User: The target is a nucleotidyltransferase from Bacteroidota.

Target sequence: MISEVQKKVIVEKLYPFNPAMIGIFGSYARNEQTGKSDMDILVEFNKTVNLLDIIGVENALSESLGVKVDLVTSKFVHSYLAPHIKEDFQVIYHAEK

Starting minibinder: GMNQQELLEAANEEATIYVIKKYGLENLSEDKMVKFFLGMLPIAIKFKKKVVENGIEAENADEMFQLKLKFIKEDPEMKKALDELVKEAKAQ

Folding the sequences together gives this model.
Amino acid sequence: MISEVQKKVIVEKLYPFNPAMIGIFGSYARNEQTGKSDMDILVEFNKTVNLLDIIGVENALSESLGVKVDLVTSKFVHSYLAPHIKEDFQVIYHAEK
Amino acid sequence: GMNQQELLEAANEEATIYVIKKYGLENLSEDKMVKFFLGMLPIAIKFKKKVVENGIEAENADEMFQLKLKFIKEDPEMKKALDELVKEAKAQ
């Protein structure tokens, strides 16, 4: 599981890009992470974010968190994933509608 | 037009649909289908890394999708990850 400090950093770094939802998956969501584990983040943005900006915020997150961060984006995360998974996917941010 | 990130997202969706159809996974329960989707995400991460490393730019979603299928066939780690995911989905 990620800490409250880590959660706050992730949300703050992604917030300027207008995320609809941010979630953690992989080893960090399952509480199976080691000191070598990547932190896997799934995000849905309200507006298109180009690949260079995605790489940039991914790098900024990695630097701020002290772990390798991998971002992946999807368009249907908030409607499909948020109500169904707690063990394999931890929602850390959801924009109000 | 779609930017490269949008093409990556579209290709990832198409690949998930393709695998579901290819391996007959259409009847998974909703919970198992969500787990299958989450299992495809590490493969999507590996694909993004290869696209960035090789400086690849696709013109459309179909081209990006075909590139993803090619990398899955050629990269042992991606192939193994997909095979294990399909095996787990069928065991349920």
């Amino acid at each position: 599981m990620i800490s409250e400090v880590q959660k706050k950093v992730i949300v703050e770094k992604l917030y300027p890009f207008n995320p609809a939802m941010i979630g953690i998956f992989g080893s960090y969501a399952r509480n199976e992470q080691t000191g070598k584990s990547d932190m896997d983040i799934l995000v849905e943005f309200n507006k298109t974010v180009n690949l260079l900006d995605i790489i940039g915020v991914e790098n900024a997150l990695s630097e701020s968190l002290g772990v390798k961060v991998d971002l992946v984006t999807s368009k249907f995360v908030h409607s499909y994933l948020a109500p169904h998974i707690k063990e394999d996917f931890q929602v850390i941010y959801h924009a109000e509608k | 037009g779609m930017n490269q990130q949008e093409l990556l997202e579209a290709a990832n969706e198409e690949a998930t649909i393709y695998v579901i159809k290819k391996y007959g996974l259409e009847n998974l329960s909703e919970d198992k289908m969500v787990k299958f989707f989450l299992g495809m995400l590490p493969i999507a991460i590996k694909f993004k890394k290869k696209v960035v490393e090789n400086g690849i730019e696709a013109e459309n979603a179909d081209e990006m999708f075909q590139l993803k299928l090619k990398f899955i066939k050629e990269d042992p780690e991606m192939k193994k990850a997909l095979d294990e995911l399909v095996k787990e989905a069928k065991a349920q």

Advisor: All structures and effects of sequence changes discussed here are computational predictions, not measurements.

User: What does Leu41Tyr do in the binder's second helix?

Advisor: It ranks worse than the starting design. Tyrosine keeps leucine's contacts with target Phe25, Leu42 and Val72 and adds Ser74, but binder Val34 loses target Leu81. The larger ring may fit this hydrophobic patch less well, shifting the helix.

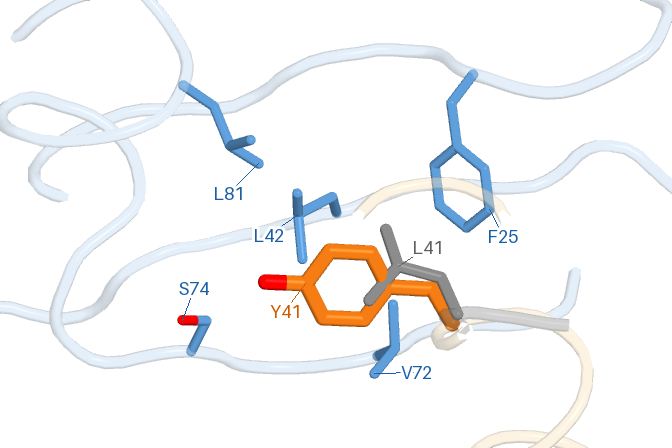
Leu41Tyr with target Phe25, Leu42, Val72, Ser74 and Leu81; close-ups show the old side chain in gray, the new in orange and target residues in blue. Throughout, dashed lines are the polar contacts of just the one model drawn; the description keeps to bonds found in a majority of the models.

User: What about Lys48Leu, further along that helix?

Advisor: The modelled interaction gets much weaker. Lysine lies against target Leu51, forms a salt bridge with Glu58 and hydrogen-bonds to the Leu71 backbone. Leucine can make neither polar bond, and the binder has no reliable placement.

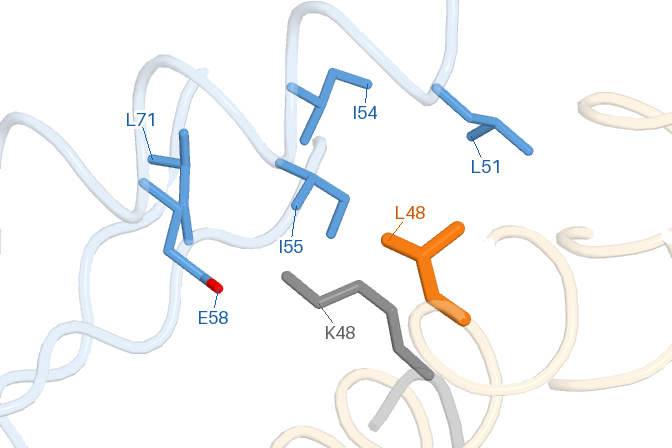
Lys48Leu with target Leu51, Ile54, Ile55, Glu58 and Leu71.

User: And Lys48Ile?

Advisor: This also ranks far worse, with an uncertain binding position. A differently branched hydrocarbon apparently cannot replace lysine's charged tip either.

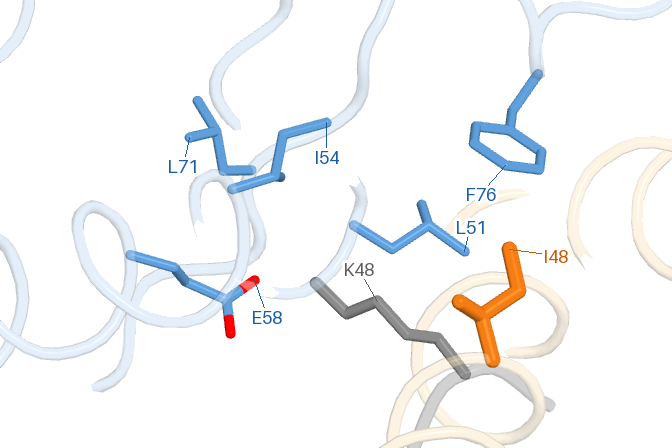
Lys48Ile with target Leu51, Ile54, Glu58, Leu71 and Phe76.

User: How does Lys48Glu fare?

Advisor: It is predicted to bind far worse, again without a trustworthy arrangement. Glutamate could repel target Glu58 and cannot donate the backbone hydrogen bond. All three replacements suggest a need for lysine's reach and positive charge, so the starting design remains the current lead.

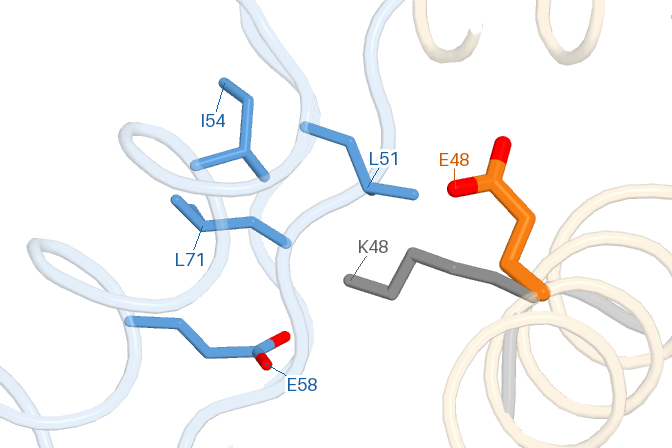
Lys48Glu, overlaid on the earlier design's pose, with target Leu51, Ile54, Glu58 and Leu71.

User: What happens with Pro42Lys?

Advisor: The variant ranks better and becomes the current lead. Lysine preserves proline's contact with target Phe25 and adds a salt bridge to Asp40. Binder Leu38 also reaches Phe25, while binder Val34 and Phe37 lose target Tyr80 and Leu81, respectively. The new charge pair plausibly helps, as may removing proline from a helix.

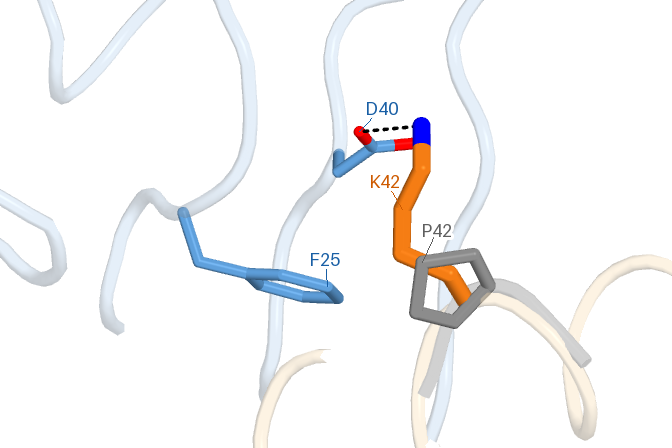
Pro42Lys with target Phe25 and Asp40.

User: And Ile45Val, a turn further on?

Advisor: Predicted binding is worse, so isoleucine stays. Both side chains touch target Asp70 and Val72, leaving no obvious explanation in the contacts.

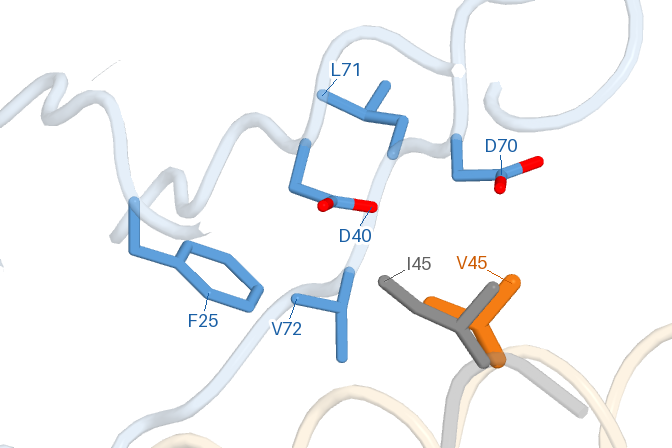
Ile45Val with target Phe25, Asp40, Asp70, Leu71 and Val72.

User: What do Thr16Met and Phe37Leu do together?

Advisor: They are predicted to stabilize the complex, and both enter the current lead. In the first helix, Thr16 has no consistent target contact, whereas methionine reaches Phe76 and Val77. In the second, leucine keeps phenylalanine's contact with target Tyr80 and adds Val77. The two helices seem to cover this hydrophobic patch more fully, though neither change can take the credit alone.

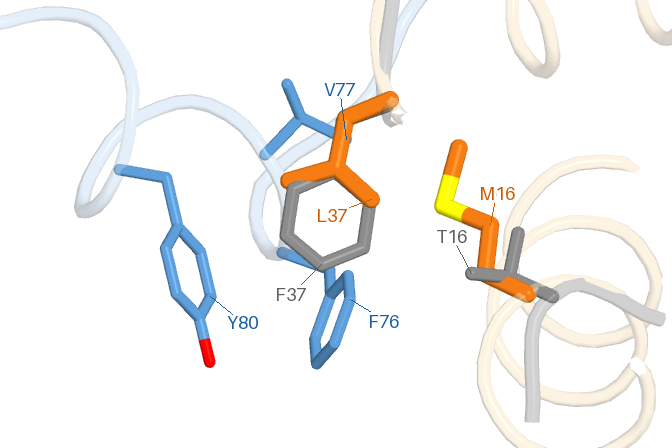
Thr16Met and Phe37Leu with target Phe76, Val77 and Tyr80.

User: What about Ile72Leu in the binder's third helix?

Advisor: It ranks below the current lead and is dropped. Neither residue consistently touches the target, so any effect is probably indirect, perhaps through the binder's own packing.

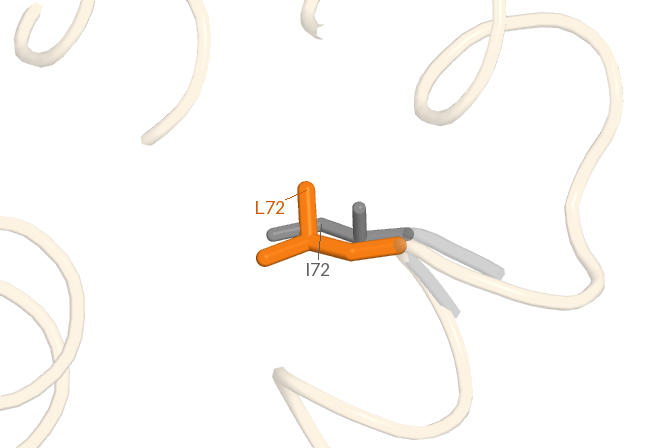
Ile72Leu, with no target residue near enough to draw.

User: How does Ile45Val do in this newer background?

Advisor: The modelled interaction weakens again, and isoleucine is retained. Here it touches target Asp40, Asp70 and Val72, while valine reaches only the last two. Both comparisons suggest that the extra carbon fills useful space.

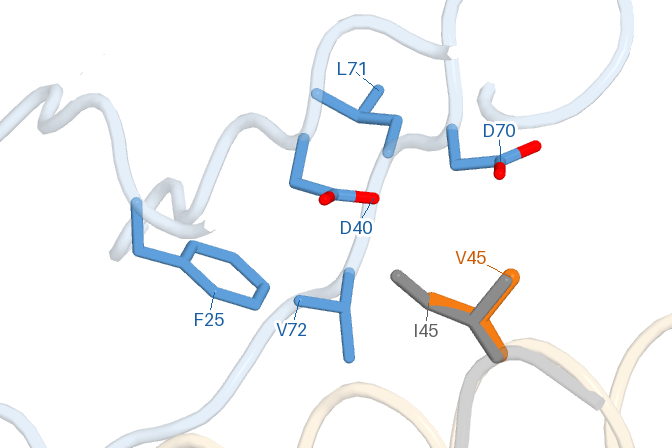
Ile45Val with target Phe25, Asp40, Asp70, Leu71 and Val72.

User: What does Glu6Gln do in the first helix?

Advisor: It is predicted to bind better and joins the current lead. Glutamate rests against target Thr48 and hydrogen-bonds to it, while glutamine only grazes it. However, binder Asn3 gains a hydrogen bond to the target Val49 backbone and contact with Asn50, and binder Leu37 reaches target Phe76. The benefit may come from this resettling rather than from glutamine's own contacts.

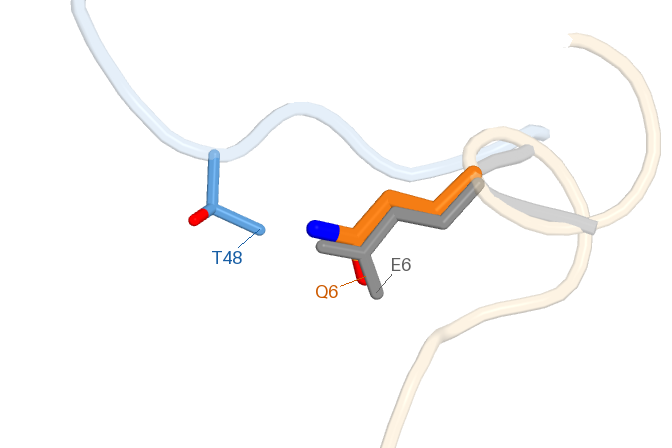
Glu6Gln with target Thr48.

User: And Gly55Ile, in a binder loop?

Advisor: That ranks far worse and is discarded. The glycine makes no regular target contact, yet the variant cannot be placed reliably. The loop may need a backbone shape that glycine allows and bulky isoleucine resists.

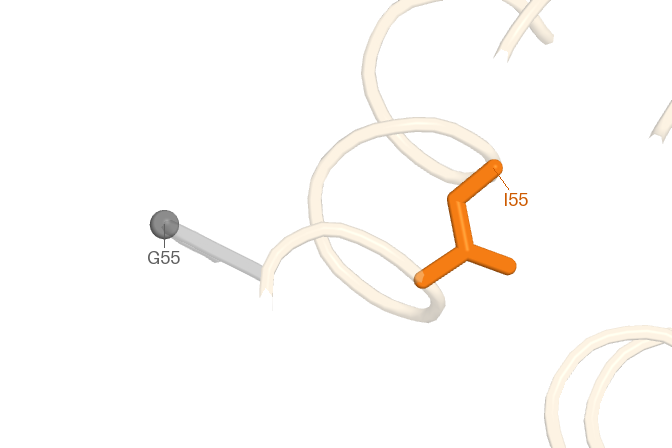
Gly55Ile, overlaid on the earlier design's pose, with no target residue near enough to draw.

User: What is the effect of Lys49His in the second helix?

Advisor: The modelled interaction gets stronger, so histidine is carried forward. Lysine forms salt bridges with target Asp38 and Asp70 but sits near the positive Lys68. Histidine, shorter and mostly neutral, hydrogen-bonds to Asp70. Relief from repulsion may outweigh the lost salt bridges.

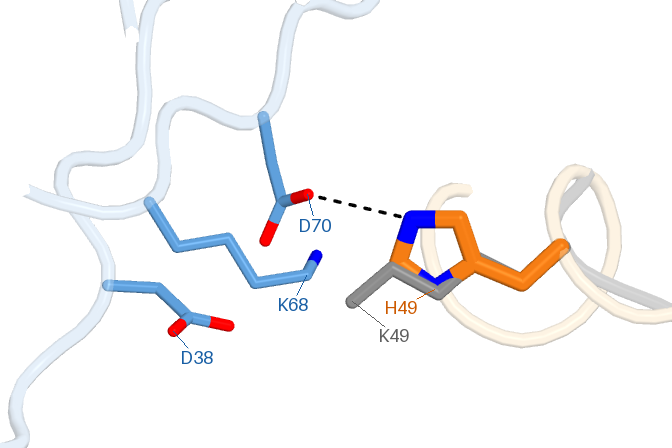
Lys49His with target Asp38, Lys68 and Asp70.

User: How about Glu9Thr in the first helix?

Advisor: It is predicted to destabilize the complex greatly, so glutamate stays. Glutamate touches target Thr73 and Ser74, hydrogen-bonds to the backbone of Ser74 and Lys75, and forms a salt bridge with Lys75. Threonine offers just a hydrogen bond to Thr73, probably being too short, as well as uncharged, to sustain that network.

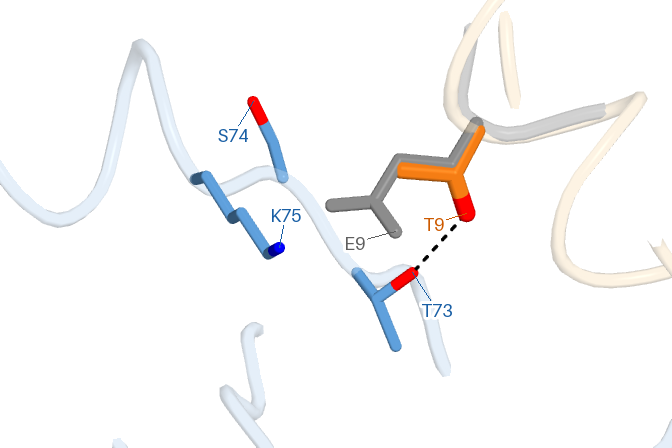
Glu9Thr with target Thr73, Ser74 and Lys75.

User: And Asn3Met, in the loop at the binder's start?

Advisor: The variant ranks worse and is set aside. Asparagine hydrogen-bonds to the target Val49 backbone and touches Asn50, while methionine finds no lasting partner. Binder Gln5 and Gln6 gain contact with target Thr48, apparently too little to replace that polar anchor.

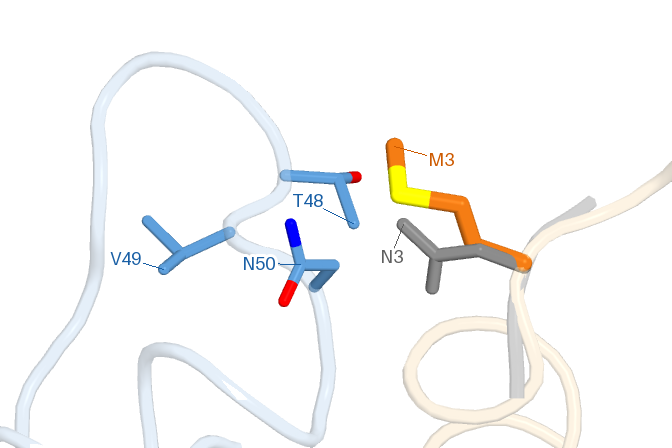
Asn3Met with target Thr48, Val49 and Asn50.

User: What about Leu41Arg with Val52Ile, both in the second helix?

Advisor: The pair is predicted to bind far worse, and neither is kept. Leu41 sits against target Phe25, Leu42, Val72 and Val77, and Val52 against Leu51 and Ile55; the variant has no dependable binding position. Burying arginine's charge among hydrophobic residues is a plausible cause, but the two effects cannot be separated.

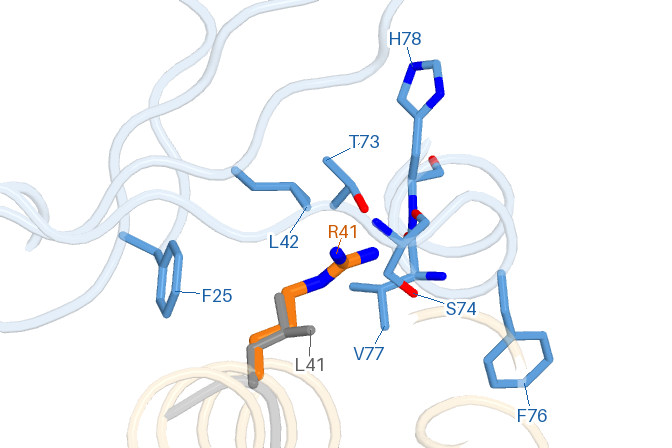
Leu41Arg, overlaid on the earlier design's pose, with target Phe25, Leu42, Thr73, Ser74, Phe76, Val77 and His78.

User: What does Leu37Phe, restoring the original residue, do?

Advisor: It ranks far worse, so leucine remains. Leucine nestles against target Phe76, Val77 and Tyr80, whereas phenylalanine only brushes Phe76 and Leu81. Binder Leu38 gains target Leu81, but binder Met33 and Val34 lose Tyr80, and binder Glu9 loses its hydrogen bond to the Lys75 backbone. The ring seems to fit poorly now that Met16 shares this patch. That supports leucine here without establishing what methionine contributes.

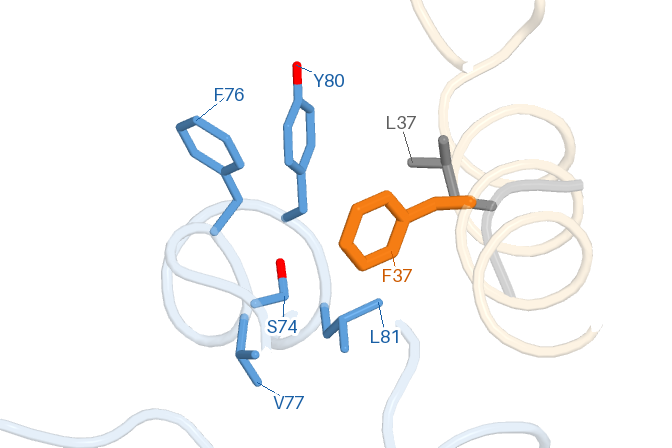
Leu37Phe with target Ser74, Phe76, Val77, Tyr80 and Leu81.

User: Which design is best overall?

Advisor: The one carrying Glu6Gln, Thr16Met, Phe37Leu, Pro42Lys and Lys49His. It ranks far better than the start, and its interface is predicted with confidence.

Final sequence: GMNQQQLLEAANEEAMIYVIKKYGLENLSEDKMVKFLLGMLKIAIKFKHKVVENGIEAENADEMFQLKLKFIKEDPEMKKALDELVKEAKAQ

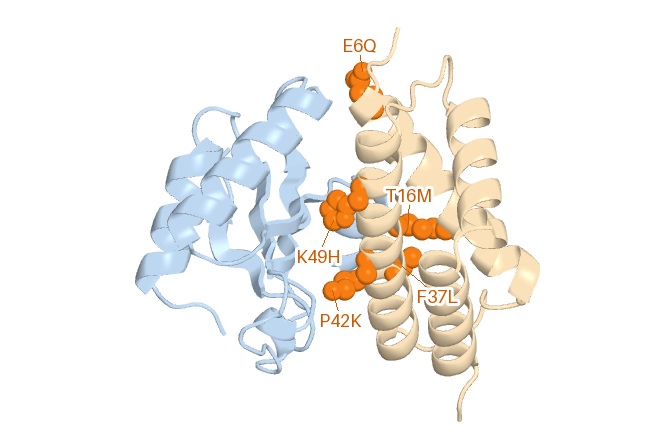
The final complex, with the target pale blue, the binder pale orange and side chains that differ from the start as orange spheres.

User: What does this target want from a binder?

Advisor: The predictions favor aliphatic side chains over its hydrophobic surface: binder Leu41 and Ile45 around target Val72, and Leu37, accompanied by Met16, against target Phe76 and Val77.

They also favor well-placed polar partners. Binder Lys48 pairs with target Glu58 and the Leu71 backbone, and binder Glu9 with target Lys75 and the nearby backbone; replacing either carries a large predicted cost. Binder Lys42 meets target Asp40, binder His49 meets Asp70, and binder Asn3 holds the Val49 backbone. Neutral glutamine is preferred to glutamate at binder position 6.

Within the binder, the predictions argue against aromatic rings at 37 and 41, shortening Ile45, and probably a positive charge near target Lys68 or buried at 41. They also favor keeping Gly55 and Ile72, although neither consistently touches the target.